# Designing a minibinder against a BrnT family toxin

The target, a BrnT family toxin from a Candidatus Woesearchaeota archaeon: MKFDIIRIDPLTERKIYEKHNILTKEIILVLKENRPIFKKVGGDQIIAIGLYNRYITIFFRYNPKKKQATITTAYPSDKKQIKYYKKIRM

The starting binder, 87 residues long: GEEYEELEPVFLDPPEFIAITEDGGKIYLGLFAFRVRNKKGKIRYKANLVLYRRKNGEIREIARITKIVELETLKEIIAEYKEIVSQ

Folding the sequences together gives this model.
Amino acid sequence: MKFDIIRIDPLTERKIYEKHNILTKEIILVLKENRPIFKKVGGDQIIAIGLYNRYITIFFRYNPKKKQATITTAYPSDKKQIKYYKKIRM
Amino acid sequence: GEEYEELEPVFLDPPEFIAITEDGGKIYLGLFAFRVRNKKGKIRYKANLVLYRRKNGEIREIARITKIVELETLKEIIAEYKEIVSQ
């Protein structure tokens, strides 16, 4: 999956940081640079699961014409998501 | 060209702020380096030096340099990167 634009509004960025101590720069690193896996979860919603210090799960809407990811939330991955990542990447 | 399989990361930090453009955009510099191996088992290092620009809630990659180098050259690249981002 290719990304030309990553969009995150200030309220979403603040919520993710306050609830989960995840920085936007960590989201960018995982999404673009450290081999995430992707899964469609309904409509235009996609999750990315990837590793930086810990596994994180990133929810985003994808616009394929713009190659744009709009971040809707992110949180530390649960055990099932980590197991799925390892199955695909191992 | 020669094909390399990307292995584990050997330098992987989130991009760091380095500058502001005249129009108010923020510039970030990242270095992402991975050990790589060709089909003959030769080990080298793939270094990606990447510029991002953030403005109005959008983050875009604006430049990327990728080189496959020996370990000694990678150490020089990491040192230069750290000097740049620490200013």

The site combined an exposed strand edge around target I5, I6 and R7 with a helical surface and adjoining loop running from target T24 to R35. Binder strand 5 lay along that edge, while the other strands presented side chains to the helix. All structures and binding effects here were inferred by computation, and none was observed experimentally.

## The sheet face and the contact with target K25

The first variant was Y52F+R60K. Binder Y52, on strand 4, packed against target I28 and K32 and hydrogen-bonded to target E33, while binder R60, on strand 5, rested on target I5. Following these mutations, the complex was predicted to be less stable, so the starting design stayed. Both new residues kept the packing, but phenylalanine has no hydroxyl for the hydrogen bond. Either mutation could have been responsible.

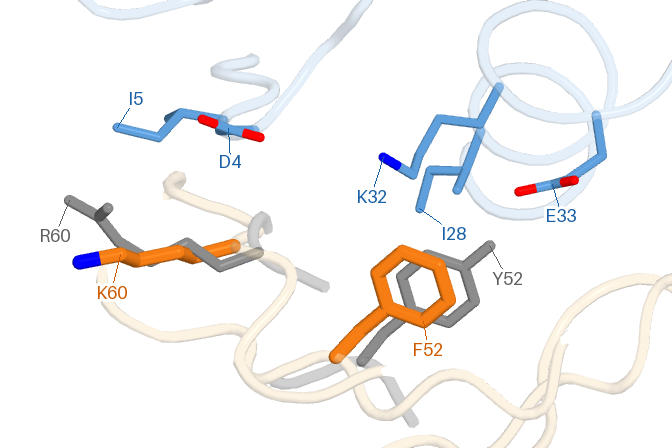
Y52F+R60K near target I5, I28, K32 and E33, with old side chains gray, new ones orange and target residues blue. The close-ups each come from a single predicted structure, whose polar contacts are dashed; the text follows the consensus of the predictions, so the two can differ.

E16H changed a strand 2 glutamate that formed a salt bridge with target K25. The variant's predicted affinity was far lower than the starting design's, and no reliable binding arrangement emerged. Histidine is mostly neutral, so it probably could not replace a carboxylate opposite the lysine.

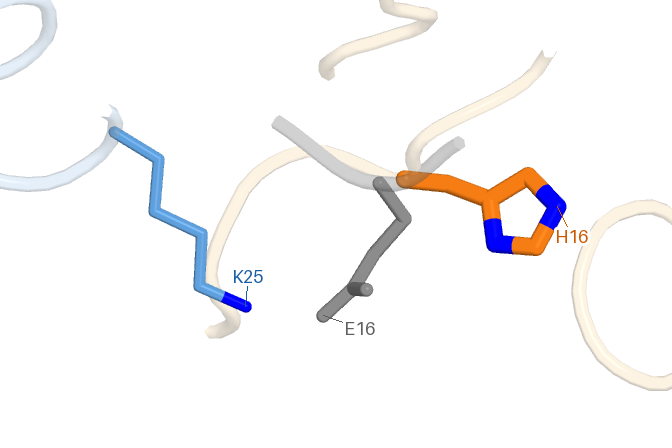
E16H near target K25, with the variant laid onto the earlier design's pose.

A63K altered a strand 5 position with no consistent target contact. Predicted recognition of the target improved, and this became the best design so far. The lysine made no lasting contact either, although binder P15 now packed against target K25. The effect was presumably indirect, and the contacts did not reveal how it arose.

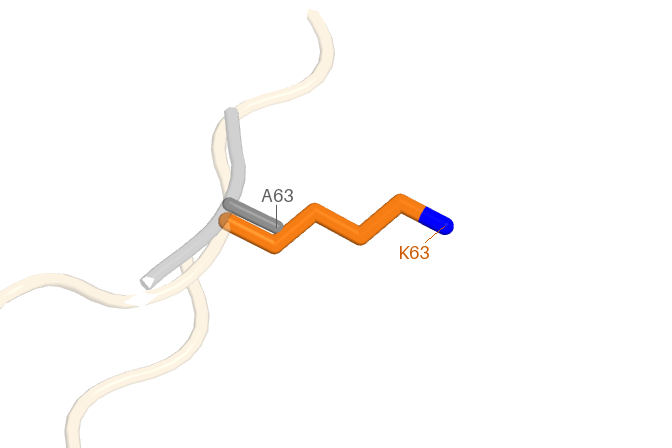
A63K, with no target residue close enough to be drawn.

## Strand 1 and the loop that follows it

L12K+Y52N replaced two packing residues. Binder L12, on strand 1, touched target L29, N34 and Y52, and binder Y52 still met target I28, K32 and E33. The modelled grip loosened greatly, leaving the binder without a well-defined placement. A charged lysine and a small polar asparagine likely covered the helix's nonpolar surface poorly, though their effects were not separated.

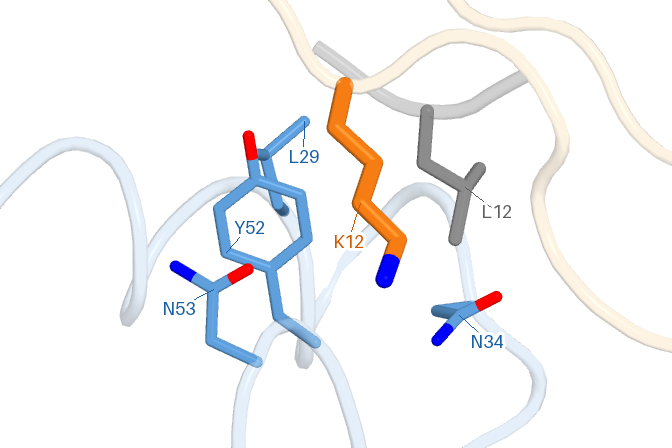
L12K beside target L29, N34, Y52 and N53.

Next came P14E+R54Y. Binder P14 sat in a loop against target K25, L29 and Y52, and binder R54, on strand 4, formed a salt bridge with target E13. Introducing the pair gave looser predicted binding. Binder E14 still touched target Y52 but lay near the like charge of target E26, while binder Y54 only grazed target E13. Target K25 also lost its contacts with binder P15 and E16. New contacts from binder Y28 and E61 apparently did not make up for the poorer charge matching.

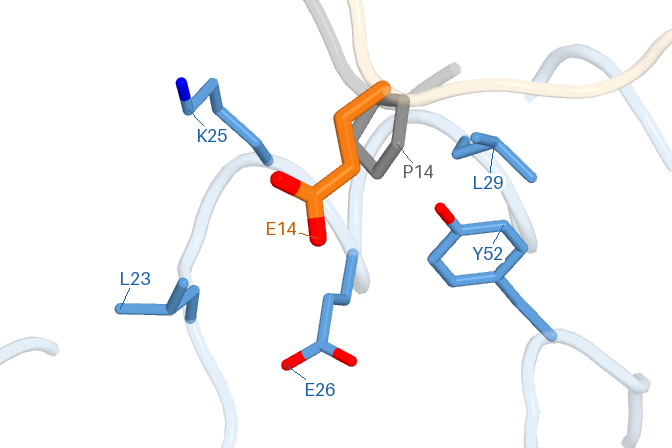
P14E among target K25, E26, L29 and Y52.

L12F changed only the leucine that lay against target L29, N34 and Y52. Following this mutation, the computed complex was much less stable. The ring kept target L29 and N34 and reached target E33, but left target Y52, and binder P15 came away from target K25. Since phenylalanine is also hydrophobic, size or shape was the likely problem.

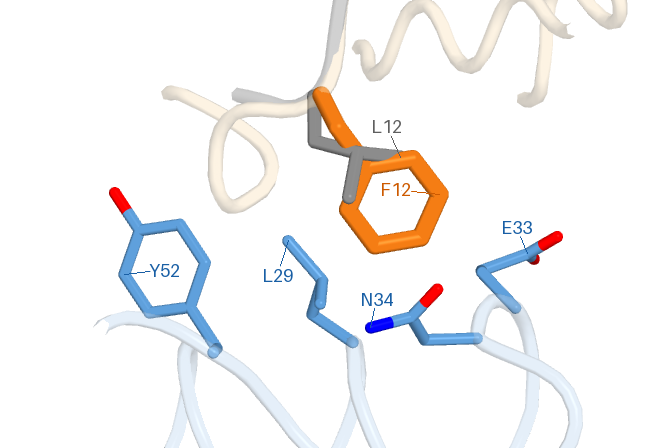
L12F beside target L29, E33, N34 and Y52.

## Strand 5 and the loop leading into it

R64H replaced a strand 5 arginine that paired with target E33 while sitting near the positive target K32. Predicted affinity fell far below that of the best design so far, and the binder's position became uncertain. A shorter, largely uncharged histidine probably could not sustain the salt bridge.

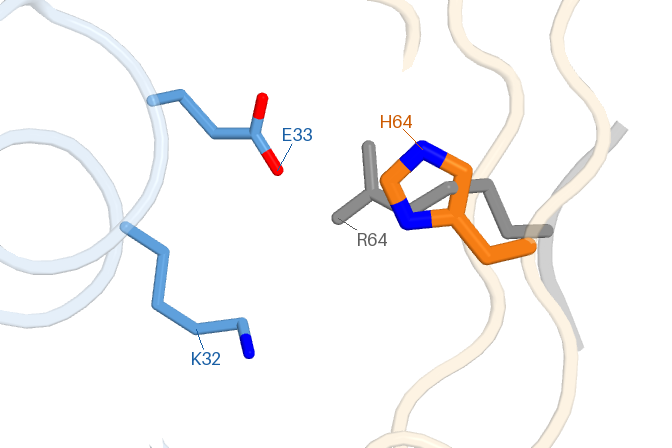
R64H near target K32 and E33.

G57E added a side chain to a loop glycine whose backbone hydrogen-bonded to that of target I8. Recognition was predicted to improve, and the mutation was carried forward with A63K. The glutamate preserved the backbone bond, packed against target R7 and D9, and formed a salt bridge with that arginine. Binder E61 also gained packing on target K32. The gain likely came from giving target R7 another acidic partner without disturbing the backbone pairing.

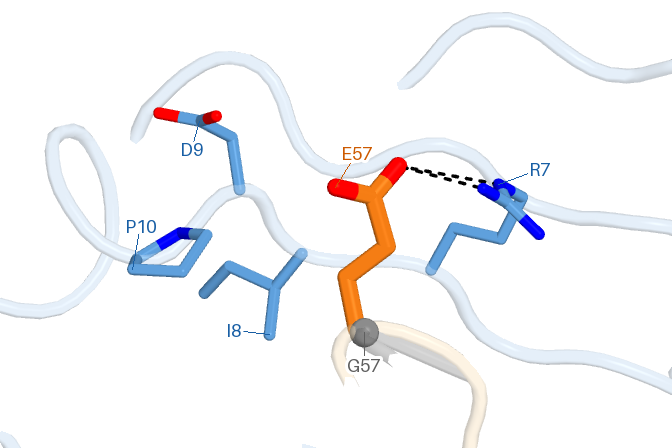
G57E alongside target R7, I8, D9 and P10.

E57G+K67V took that glutamate, with its contacts to target R7 and D9, back to glycine and changed a strand 5 lysine that had no regular target partner. The predicted grip loosened sharply. Binder G57 retained only the backbone bond, V67 found no steady partner, and binder L12 lost target Y52. This fitted a useful role for the glutamate, although K67V may have added to the loss.

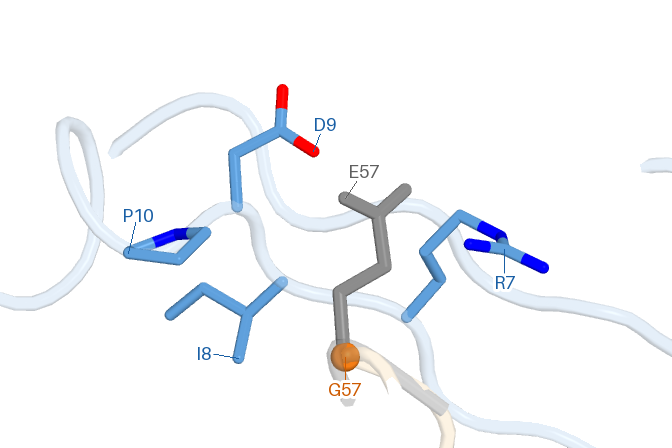
E57G alongside target R7, I8, D9 and P10.

## The face over target I28 to R35

F32Y+F34W changed two aromatic residues on strand 3. Binder F32 packed against target L29 and E33, while binder F34 only brushed target E33, N34 and R35. Introducing both gave tighter predicted binding, making this the best design so far. Binder Y32 kept the same partners, and the larger W34 settled against target N34 and R35. Binder P15 reached target I28, and binder E61 gained a backbone bond to target D4.

There were losses too: the salt bridge from binder E6 to target R35, the packing of binder L12 on target Y52, and the hydrogen bond from binder Y52 to target E33. Better coverage by tryptophan was a plausible reason for the net gain, but neither mutation was tested alone.

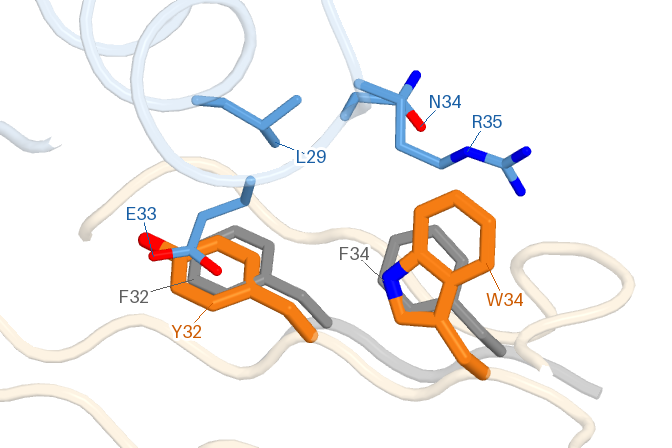
F32Y+F34W against target L29, E33, N34 and R35.

L12N+R54E changed the leucine packed on target L29 and N34 and the arginine paired with target E13. Following these mutations, the complex was predicted to be far less stable. Binder N12 hydrogen-bonded to target N34 but no longer covered target L29, and binder E54 had no stable contact. Binder W34 also left target N34. Reduced nonpolar packing and an acid placed toward target E13 were both plausible causes.

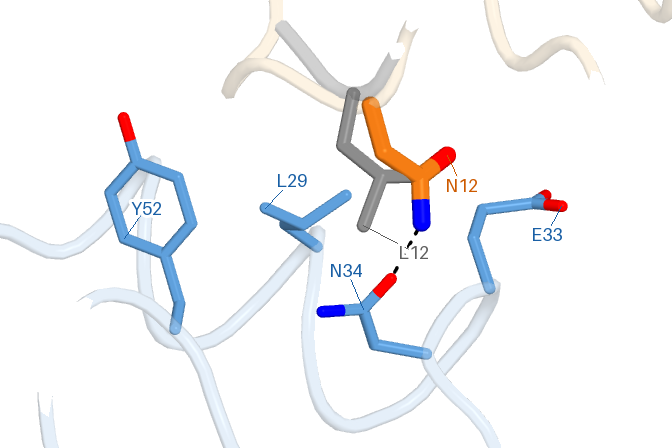
L12N beside target L29, E33, N34 and Y52.

Y52F+R60K was then tried on the updated design, where binder Y52 packed on target I28 and K32 and binder R60 on target I5. Expected affinity was lower than that of the best design so far. Binder F52 kept its packing, but K60 scarcely reached target D4 and I5, and binder W34 lost target N34. The tyrosine's hydrogen bond was already absent here, so its removal could not explain this pair's cost in both designs.

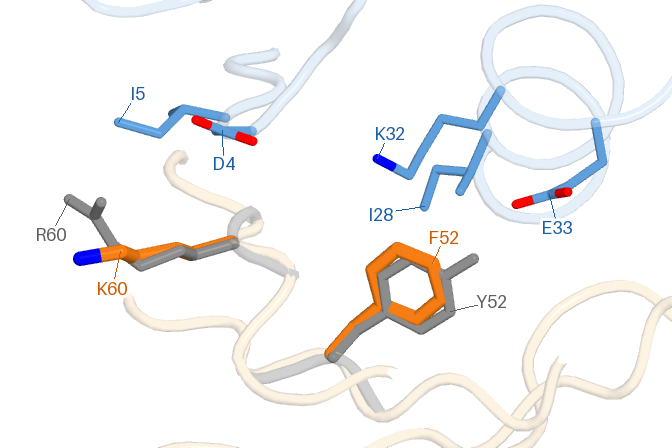
Y52F+R60K near target D4, I5, I28, K32 and E33.

L12F+V50I enlarged both the leucine on target L29 and N34 and a strand 4 valine in marginal contact with target E33. Predicted recognition was much poorer. Binder I50 remained peripheral, while F12 again extended to target E33. Binder P15 lost target I28, and binder W34 lost target N34. As with L12F alone, the ring seemed to unsettle neighbouring contacts.

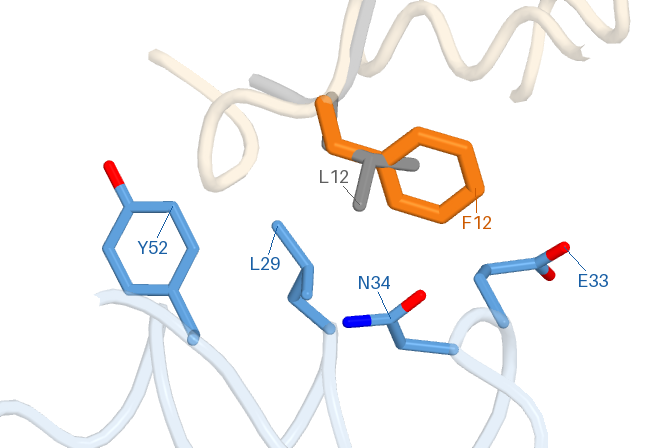
L12F against target L29, E33, N34 and Y52.

## Along the paired strand edge

D13V+E61N changed a strand 1 aspartate that hardly touched target L29, together with a strand 5 glutamate. Binder E61 made a backbone bond to target D4 and both packed and formed a salt bridge with target K32, despite lying near target E33. The modelled grip loosened drastically, with no dependable docking arrangement. Losing the charge opposite target K32 was a reasonable suspect, but D13V could also have mattered.

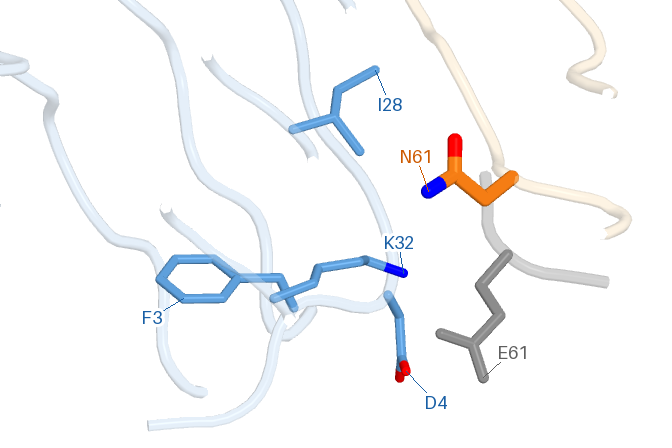
E61N near target F3, D4, I28 and K32.

R64K kept the positive charge at the position that paired with target E33 next to target K32. Introducing it gave looser predicted binding. The salt bridge survived and binder N48 gained a hydrogen bond to target E33, but binder L12 lost target L29. Charge alone seemed insufficient, perhaps because arginine's reach and broad guanidinium group held the sheet in a better position.

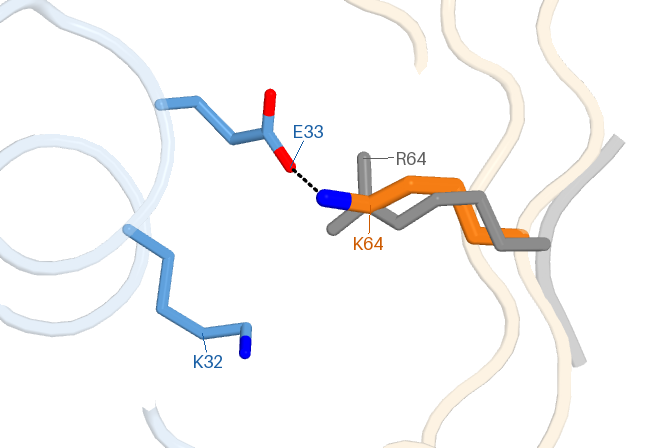
R64K near target K32 and E33.

I59Q replaced a strand 5 isoleucine that paired its backbone with target I6 and packed against target I6 and I28. Following this mutation, the predicted complex was much less stable and had no trustworthy geometry. Glutamine probably suited this nonpolar spot poorly, and it also lacks the β-branching that favors a strand.

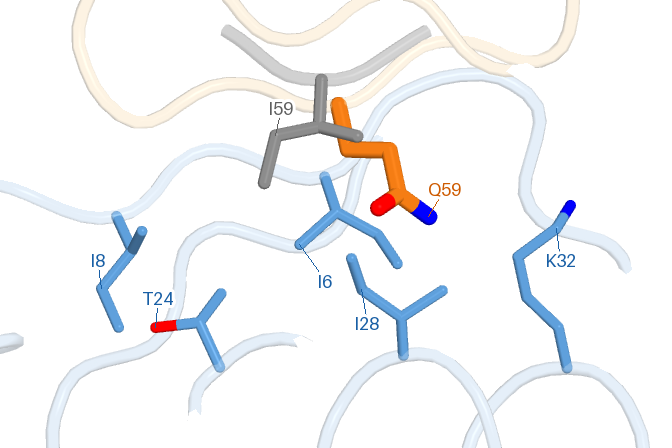
I59Q near target I6, I8, T24, I28 and K32, with the variant laid onto the earlier design's pose.

E58Q neutralized a strand 5 glutamate that packed on target I5 and formed a salt bridge with target R7. Predicted affinity was about the same, and the best design so far was retained. Glutamine kept the packing but lost the salt bridge, and binder W34 slipped off target N34. Binder E57 may have been a sufficient partner for target R7.

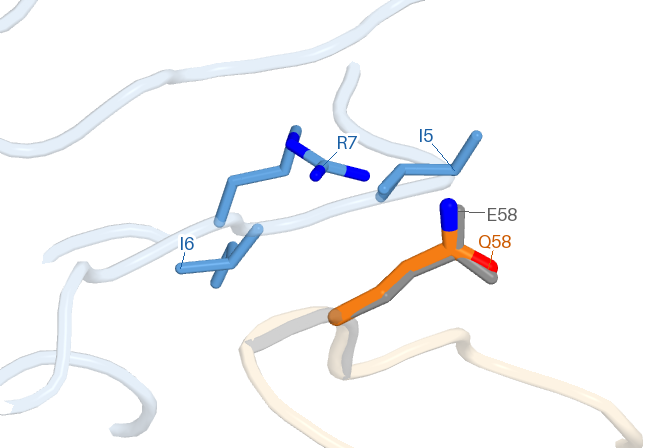
E58Q alongside target I5, I6 and R7.

R64E reversed the charge of the arginine that paired with target E33 near target K32. Predicted recognition was far poorer, and the binder could not be placed with confidence. Any attraction to target K32 was presumably outweighed by replacing the salt bridge to target E33 with repulsion.

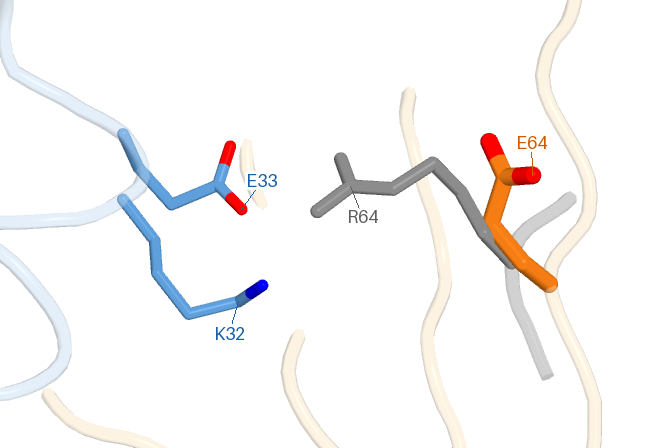
R64E near target K32 and E33, with the variant laid onto the earlier design's pose.

## What this target wants from a binder

The best design overall carried F32Y+F34W+G57E+A63K. It was predicted to bind far better than the start, with a confidently modelled interface.

Its sequence: GEEYEELEPVFLDPPEFIAITEDGGKIYLGLYAWRVRNKKGKIRYKANLVLYRRKNEEIREIKRITKIVELETLKEIIAEYKEIVSQ

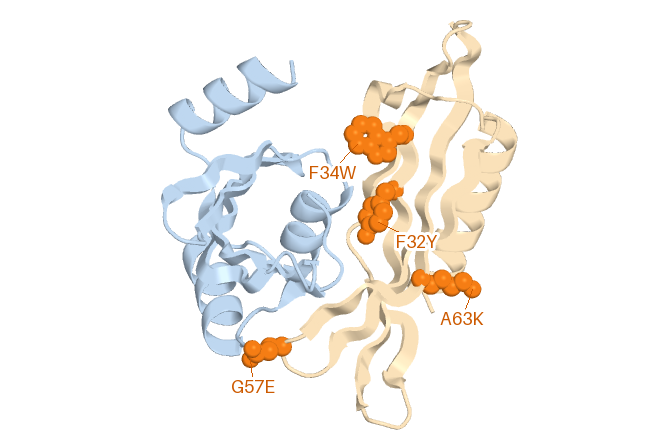
The final complex, with the target pale blue, the binder pale orange and side chains that differ from the start as orange spheres.

The predictions favored backbone pairing from binder positions 57, 59 and 61 to target I8, I6 and D4, with hydrophobic I59 between target I6 and I28. Over the helix, they favored leucine at binder position 12 and designs retaining P14 and Y52. Binder Y32 and W34 were favored as a pair against target L29 to R35.

Around that packing, the predictions favored matched charges: binder E16 for target K25, binder E57 for target R7, and arginine specifically at binder position 64 for target E33. Binder R54 opposite target E13 and binder E61 opposite target K32 also looked worth keeping, though they were only changed alongside other mutations. The charge on binder E58 appeared dispensable, and binder K63 helped without a direct contact.

The changes to avoid, by these predictions, were a bulky ring at binder position 12, polar replacements in the hydrophobic contacts, loss of the charge at binder position 16 or 64, and the conservative-looking Y52F+R60K pair.